User: The target is a LytTR family DNA-binding domain-containing protein from Runella sp., and the binder is a 71-residue minibinder.
Target sequence: MIKKESANSDFIFVKEGYDWVRVSIEDLLYIESDGNYLTFKEKSRKILTRMTMTEALEMLPQKHFFRIHKSYLVNLKHIQKIEKHQVSVLGNELVPISANARDEFMEALRQTWNVK
Starting binder sequence: SSALDALIPELMRLAEAGVPPPEVMRQGMARGVEIGLVTPENESDMWMRIFFRFARKLRRWQRREARRQAQ

In silico complex, binder last:
Amino acid sequence: MIKKESANSDFIFVKEGYDWVRVSIEDLLYIESDGNYLTFKEKSRKILTRMTMTEALEMLPQKHFFRIHKSYLVNLKHIQKIEKHQVSVLGNELVPISANARDEFMEALRQTWNVK
Amino acid sequence: SSALDALIPELMRLAEAGVPPPEVMRQGMARGVEIGLVTPENESDMWMRIFFRFARKLRRWQRREARRQAQ
Repeated sequence: MIKKESANSDFIFVKEGYDWVRVSIEDLLYIESDGNYLTFKEKSRKILTRMTMTEALEMLPQKHFFRIHKSYLVNLKHIQKIEKHQVSVLGNELVPISANARDEFMEALRQTWNVK
Repeated sequence: SSALDALIPELMRLAEAGVPPPEVMRQGMARGVEIGLVTPENESDMWMRIFFRFARKLRRWQRREARRQAQ
């Protein structure tokens, strides 16, 4: 299932099929939920794992990740542009932002990343 | 609606031509306004409807491209 590594580490392990795959927190752009699976989108690849969004939130450094939409968890570090309905992420990636989450999202950015 | 069904192929052509997905959605919303599909009253709902359909097709296309390049 999921293997946590908490010492000094900037990575986690998730299971893809029968393999344990290392996911770099720094390279992780966002996580997308689809049914019983999450896609962990890194800069160069996608990793598909059977996991709930709740489980992913428990594994990740929460101050750097935000549940920007019911189906998306975004790494605040890689946000490039915030628009009314969407957020552009590093690598020309797109993540939706719900109307209900917008105020909370902007507040999280101010507290974490000194956004004015 | 048939207008929404017709819009998605237009967005896919932009994506396949190399237009980044954020820009594809911006152009898609502008086109939706032009053709009367998108209004101030339905903007948020229509954005999500367009996005959901576009994202699913984009994901399938990207998987096909990845397989083709691996061959």
Every structure and every gain or loss discussed here is a computed estimate, not a laboratory measurement. The baseline is the best design so far, beginning with the starting binder. The first round makes one substitution in the binder's helix 3, Arg59→Val. What does Arg59 touch, and what happens?

Reply: The baseline's predicted placement on the target is too uncertain to say what Arg59 touches. The substitution swaps a long, positively charged side chain for a short, nonpolar one. Predicted binding is reduced, so Arg59 stays. The variant has no reliable placement either, so the contacts can't explain the loss.

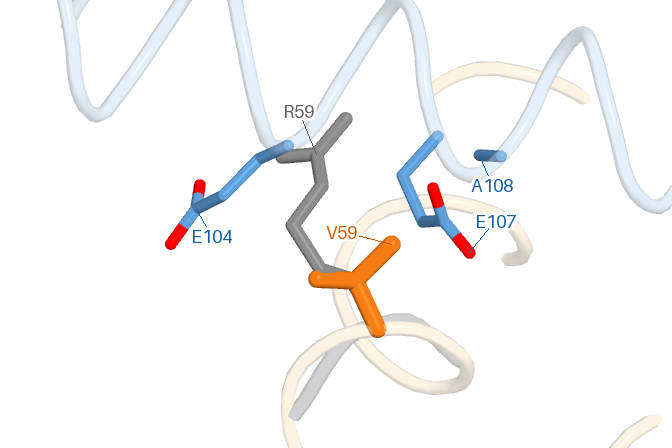
Close-up of Arg59→Val, with the old side chain in gray, the new one in orange and the target's Glu104, Glu107 and Ala108 in blue. The close-ups each come from a single predicted structure, whose polar contacts are dashed; only those that persist from model to model count as bonds in the text.

User: The next round also works in helix 3 of the binder, with Glu43→Phe. What does the glutamate do there, and how does phenylalanine fare?

Reply: Glu43's partners are unknown for the same reason: the baseline still lacks a dependable pose. Phenylalanine removes a negative charge and brings in a large aromatic ring. The substitution is predicted to be deleterious, and the baseline keeps its glutamate. With neither pose trustworthy, no contact can be blamed.

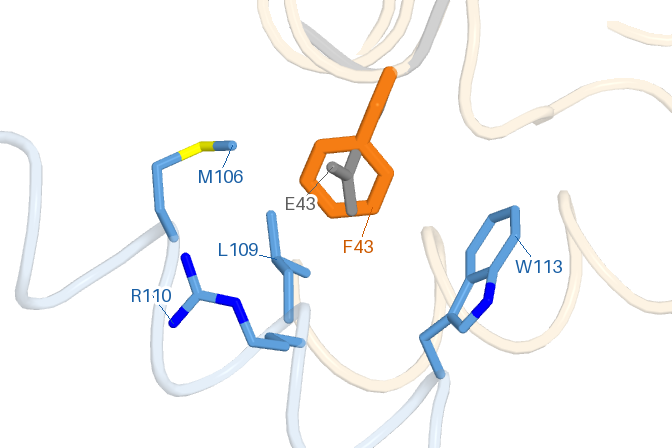
Close-up of Glu43→Phe, with the target's Met106, Leu109, Arg110 and Trp113 drawn.

User: Now helix 2 of the binder, where the substitution is Pro21→Val. What is known about that proline, and what is the result?

Reply: Its contacts are just as unclear in this baseline. Both side chains are nonpolar, but proline's ring closes back on the backbone and makes it stiffer, while valine leaves it freer. Predicted binding is reduced, so Pro21 is retained. Lost stiffness could contribute, though no modelled contact is firm enough to test that idea.

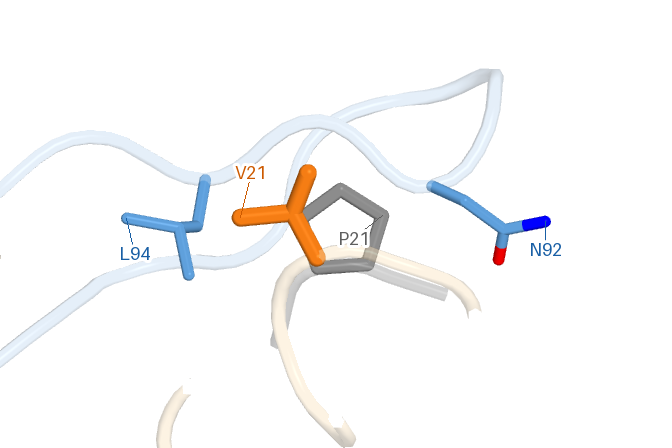
Close-up of Pro21→Val, with the target's Asn92 and Leu94 drawn.

User: Back in helix 3, a round tries Met48→Gln. What does methionine contribute, and what does glutamine do instead?

Reply: No contact can be assigned to Met48 with confidence. The swap trades a greasy side chain for a polar one of similar length. It is predicted to be advantageous, and Gln48 enters the baseline. The complex now has a confident pose, in which Gln48 hydrogen-bonds to the target's His69. Methionine's side chain is poorly suited to such a bond, so the new polarity probably helps.

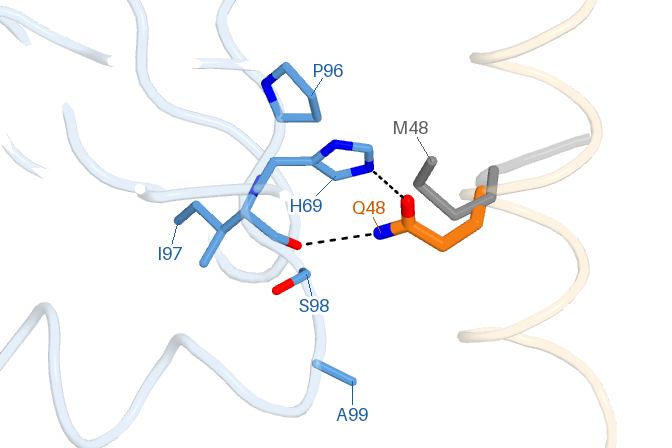
Close-up of Met48→Gln, with the target's His69, Pro96, Ile97, Ser98 and Ala99 drawn.

User: With a clear pose to read, the following round makes two helix 3 substitutions together, Glu43→Lys/Gln62→Asn. What do the old residues touch, and what changes?

Reply: Glu43 forms a salt bridge with the target's Lys84, and it both hydrogen-bonds to and rests against the target's His85. Gln62 has only a marginal contact with the target's Lys46. The pair is predicted to be strongly damaging, and the baseline is unchanged. The confident placement is lost, so neither new residue has contacts worth reading. A lysine at 43 would put positive charge where Lys84 already supplies it, a likely source of repulsion, but this round can't separate the two substitutions.

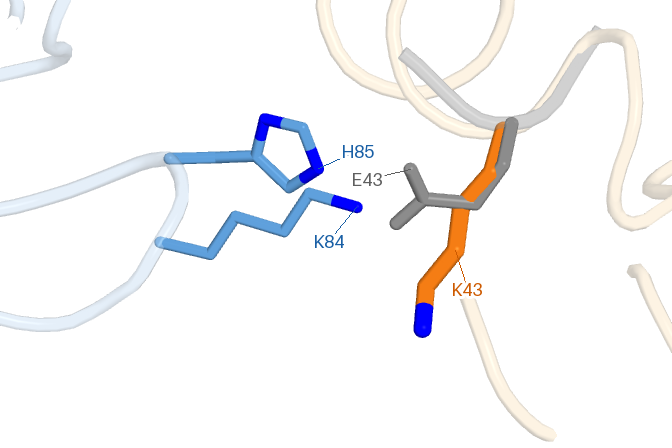
Close-up of Glu43→Lys, with the variant laid onto the earlier design's pose and the target's Lys84 and His85 drawn.

User: A round with Glu43→Leu alone looks at the same position. The glutamate still has its links to Lys84 and His85 on the target. What does leucine do?

Reply: Predicted binding is greatly reduced, and Glu43 remains in the baseline. Once more the variant has no dependable pose. Leucine has no charge to pair with Lys84, which probably accounts for at least part of the drop. Because this substitution stands alone, it shows that replacing Glu43 can be costly in the predictions without any change at 62.

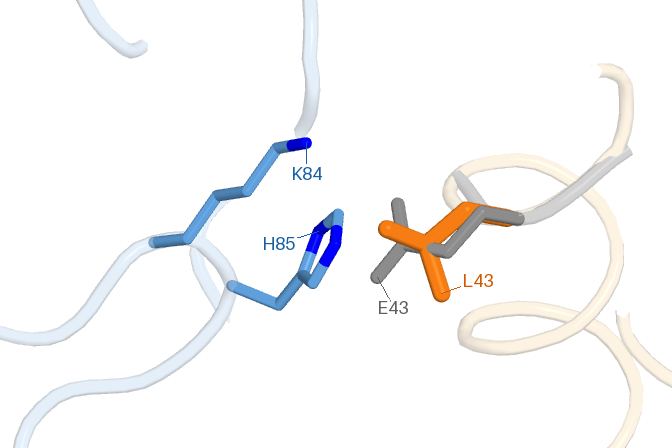
Close-up of Glu43→Leu, with the variant laid onto the earlier design's pose and the target's Lys84 and His85 drawn.

User: The next pair is Pro20→Val/Arg63→Tyr, one in a loop of the binder and one in helix 3. What are those residues doing, and how does the pair score?

Reply: Pro20 sits against the target's Asn92, while Arg63 has no lasting contact with the target. Together the substitutions are predicted to be highly deleterious, so neither is carried forward. The variant's placement is unreliable, which leaves the cause open. Pro20 is the one with a contact to lose, but nothing here isolates its share from that of Arg63.

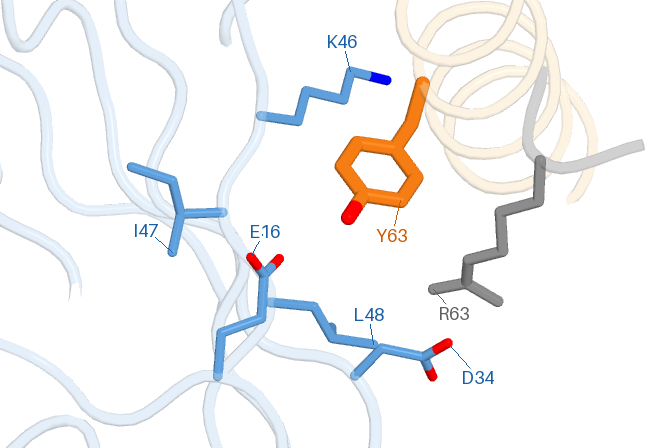
Close-up of Arg63→Tyr, with the variant laid onto the earlier design's pose and the target's Glu16, Asp34, Lys46, Ile47 and Leu48 drawn.

User: In the middle of helix 3, a round tests Phe51→Asn. What does the phenylalanine cover, and can asparagine stand in?

Reply: Phe51 lies against the target's Tyr72, Leu94 and Pro96, a largely nonpolar patch. Asparagine is smaller and polar. The predicted loss of binding is large, and Phe51 stays. No confident set of contacts replaces the old one. The likely reason is that asparagine can't supply the broad nonpolar surface this patch favors.

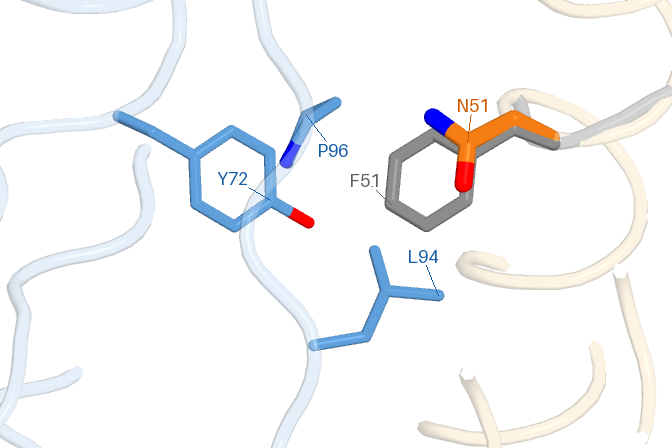
Close-up of Phe51→Asn, with the variant laid onto the earlier design's pose and the target's Tyr72, Leu94 and Pro96 drawn.

User: One helical turn earlier, Trp47→Tyr is tried. What does the tryptophan touch, and what does the smaller ring do?

Reply: Trp47 presses against the target's His85, Gln86 and Pro96. Predicted binding is improved by the substitution, and Tyr47 joins the baseline. The tyrosine keeps its contact with His85 and Gln86 and adds a hydrogen bond to Gln86, but no longer reaches Pro96. Elsewhere, the binder's Pro22 gains contact with the target's Ser88, while Glu43 gives up its hydrogen bond to His85. A side chain that is still aromatic but has a hydroxyl group probably suits this mixed, partly polar spot.

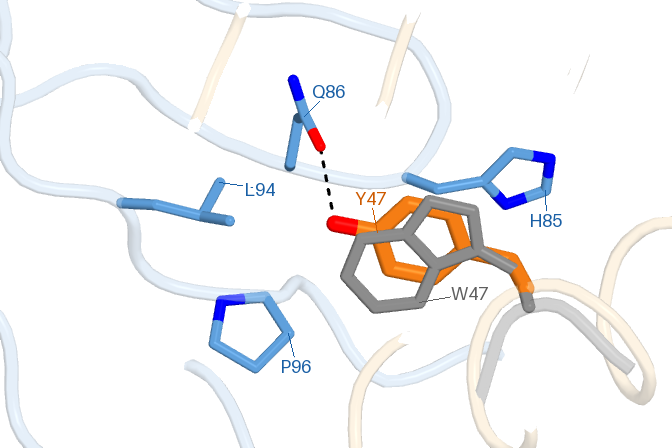
Close-up of Trp47→Tyr, with the target's His85, Gln86, Leu94 and Pro96 drawn.

User: The next round pairs Ala55→Arg/Gln62→Glu, both in helix 3. What do alanine and glutamine contribute beforehand, and what follows?

Reply: Ala55 has no lasting contact with the target, and Gln62 only grazes the target's Lys46. The pair is predicted to be highly beneficial, and both substitutions are carried forward. Arg55 now forms salt bridges with the target's Glu32 and Asp34, lies along Glu32, and hydrogen-bonds to Tyr72 and to the backbone of Ser33. Glu62 forms a salt bridge with Lys46. The binder's Phe52 also gains contact with His69 and Tyr72, although Arg59 now sits near Lys46, a pairing of like charges. Each new charge meets its opposite, which likely drives the gain, but the two substitutions' shares are not separated.

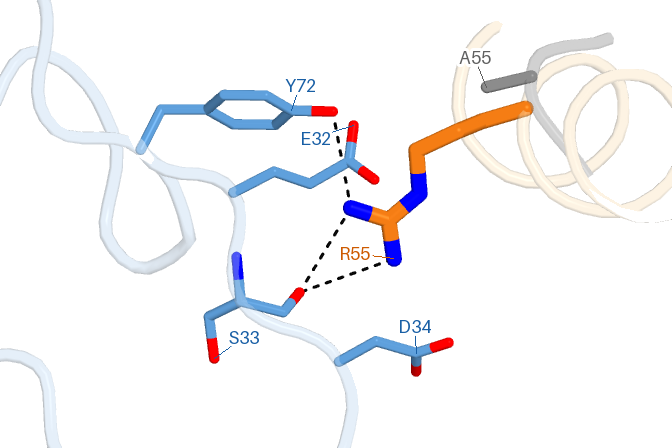
Close-up of Ala55→Arg, with the target's Glu32, Ser33, Asp34 and Tyr72 drawn.

User: From that baseline, a round makes Arg26→Lys/Glu62→Gln, in helices 2 and 3. What is at stake at each position, and what is the outcome?

Reply: Arg26 has a salt bridge and close contact with the target's Glu83, despite the nearby positive charge of Lys81. Glu62 has its salt bridge with Lys46. Predicted binding is reduced, and the baseline keeps Arg26 and Glu62. Lys26 preserves the arginine's listed contacts, whereas Gln62 has no stable contact. Tyr47 regains Pro96, but Pro22 loses its contact with the target's Glu93. The missing charge pair at 62 is a plausible cause, though the joint test can't prove it.

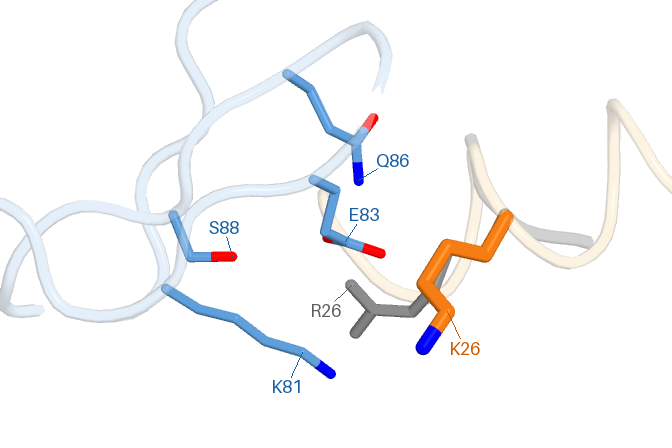
Close-up of Arg26→Lys, with the target's Lys81, Glu83, Gln86 and Ser88 drawn.

User: Another pair follows, Pro22→Val/Tyr47→Met. What do the proline and tyrosine hold onto, and does the pair work?

Reply: Pro22, in helix 2, makes a hydrogen bond to Gln86 through its own backbone and touches the target's Ser88, Asn92, Glu93 and Leu94. Tyr47 lies against His85 and Gln86 and hydrogen-bonds to the latter. The combination is predicted to be severely damaging, so it is dropped. No trustworthy pose remains. Methionine lacks tyrosine's ring and hydroxyl, which may matter, but blame can't be divided from this round alone.

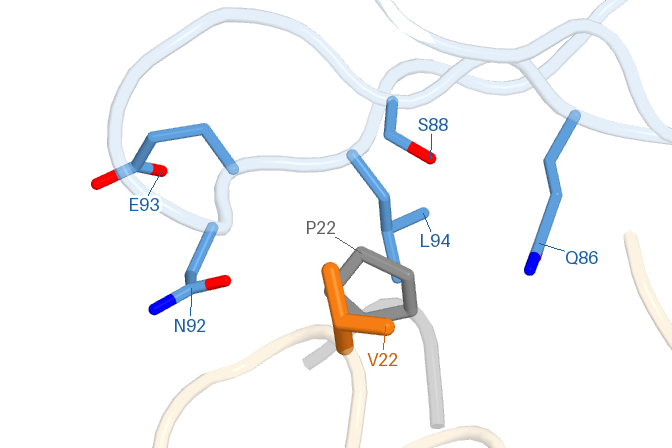
Close-up of Pro22→Val, with the target's Gln86, Ser88, Asn92, Glu93 and Leu94 drawn.

User: Next comes Pro20→Met/Tyr47→Leu. The loop proline still touches Asn92, and the tyrosine still has His85 and Gln86. What happens to binding?

Reply: A large reduction is predicted, and both original residues stay in the baseline. The interface can no longer be placed with confidence. Leucine, like methionine, can't replace tyrosine's hydrogen bond to Gln86, a possible contributor. Pro20 changes at the same time, however, so the effect belongs to the pair.

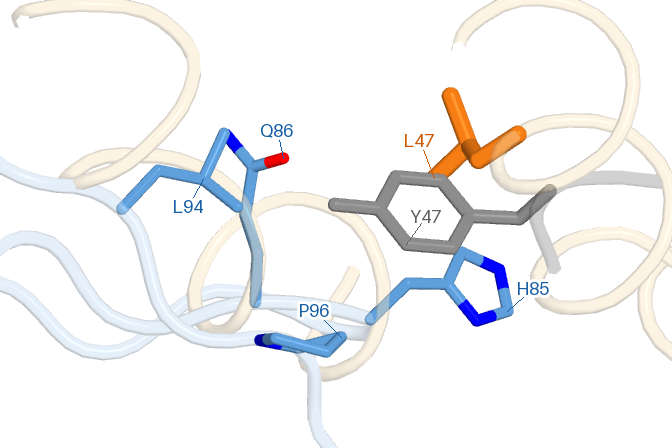
Close-up of Tyr47→Leu, with the variant laid onto the earlier design's pose and the target's His85, Gln86, Leu94 and Pro96 drawn.

User: A round now makes Pro22→Val by itself. The proline has the same backbone hydrogen bond to Gln86 and the same neighbors on the target. How does valine do alone?

Reply: On its own, the substitution is predicted to be strongly deleterious, and Pro22 is kept. Val22 retains the backbone hydrogen bond and the contacts with Ser88 and Leu94, but loses Asn92 and Glu93. The binder's Arg26 also stops resting against Glu83. These losses fit the direction of the result, yet they look modest beside its size, so the contacts explain it only in part.

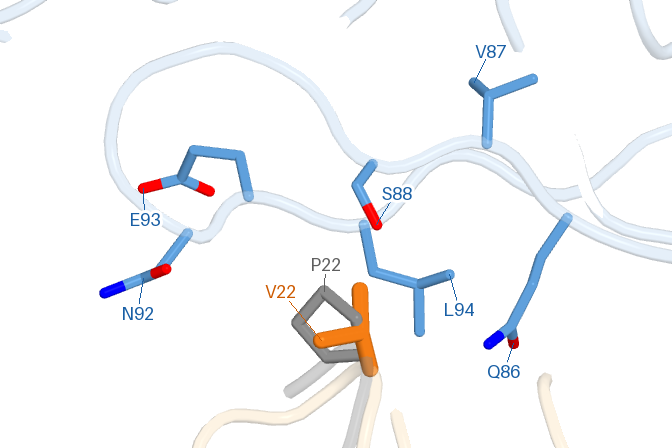
Close-up of Pro22→Val, with the target's Gln86, Val87, Ser88, Asn92, Glu93 and Leu94 drawn.

User: Position 51 returns with Phe51→His. The phenylalanine covers Tyr72, Leu94 and Pro96 on the target. Is another aromatic ring enough?

Reply: Predicted binding is sharply reduced, and the baseline holds on to Phe51. His51 still touches Tyr72 and Pro96 but not Leu94. The effects spread: Phe52 loses its contacts with His69 and Tyr72, and Arg55 loses its hydrogen bond to Tyr72. Histidine is aromatic but more polar than phenylalanine, so it is probably a poorer match for this nonpolar patch.

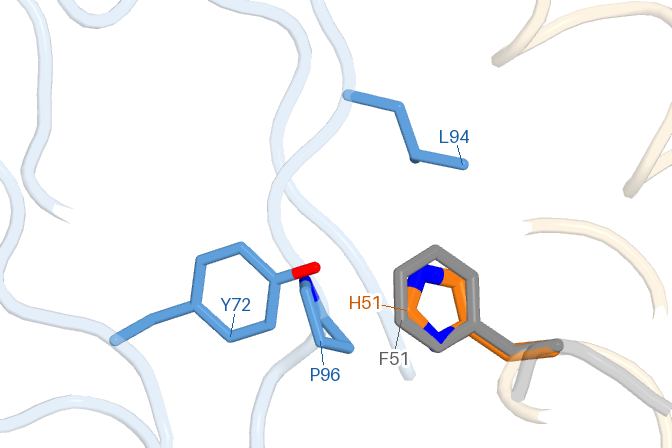
Close-up of Phe51→His, with the target's Tyr72, Leu94 and Pro96 drawn.

User: The next round combines Met25→His/Ser44→Leu, in helices 2 and 3. What do the old residues touch, and how does the pair fare?

Reply: Met25 rests against the target's Leu94, and Ser44 makes only slight contact with His85 and Ala99. The pair is predicted to be highly damaging, and neither substitution is adopted. The pose loses its reliability. Putting a more polar histidine beside Leu94 may hurt, but the contribution of Leu44 is unresolved.

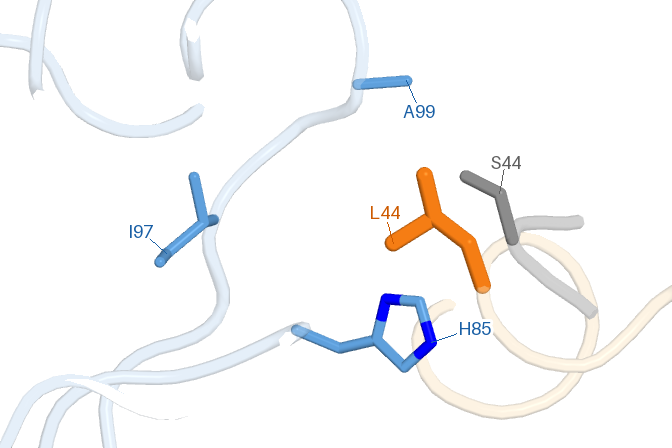
Close-up of Ser44→Leu, with the target's His85, Ile97 and Ala99 drawn.

User: Which design is the overall best, and how does it differ from the start?

Reply: It is the baseline carrying Trp47→Tyr/Met48→Gln/Ala55→Arg/Gln62→Glu. Its predicted binding is far better than the starting binder's, and its modelled interface is confident where the start's is not.
Final binder sequence: SSALDALIPELMRLAEAGVPPPEVMRQGMARGVEIGLVTPENESDMYQRIFFRFRRKLRRWERREARRQAQ

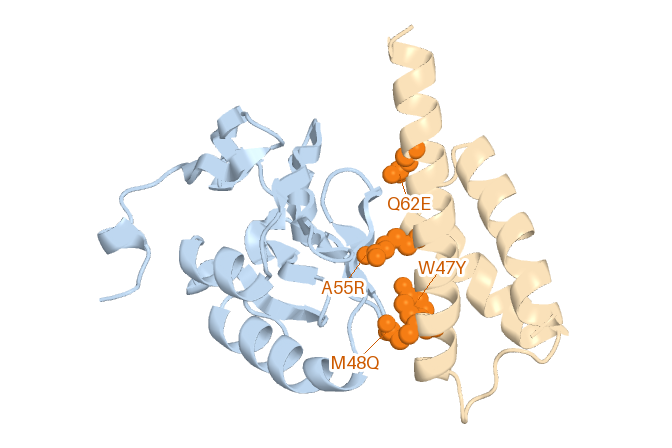
The whole final complex, with the target in pale blue, the binder in pale orange and the side chains that differ from the start as orange spheres.

User: What does this target want from a binder?

Reply: The predictions favor a nonpolar center surrounded by matched charges. At the center, Phe51 covers the target's Tyr72, Leu94 and Pro96, and both polar replacements are costly. Phe52 beside it meets His69, Ser71 and Tyr72, while Pro21 and Met25 add contact with Leu94. Pro22 is best left alone, since valine is harmful there even by itself. Pro20 is worth keeping too, though it was only changed alongside other residues.

Around that center, charge should answer charge. Position 43 calls for a negative side chain facing Lys84; phenylalanine, lysine and leucine all do worse, although lysine was tested with a second change. Arg55 answers Glu32 and Asp34, and Glu62 answers Lys46, but their benefits were never fully separated. Arg59 pairs with Glu32 and hydrogen-bonds to Tyr30 in the final model, which fits the earlier loss with valine. At position 26, a positive side chain suits Glu83, and lysine keeps the same contacts as arginine.

Two positions reward polarity that fits. Gln48 hydrogen-bonds to His69 and to the backbone of Ile97, while Tyr47 combines an aromatic surface with a hydrogen bond to Gln86. Tyrosine is predicted to beat tryptophan there; methionine and leucine look unpromising, but each was tried only with a proline change. What to avoid, then, is polar side chains over the Leu94 patch, positive charge facing Lys84, and the loss of the helix 2 prolines.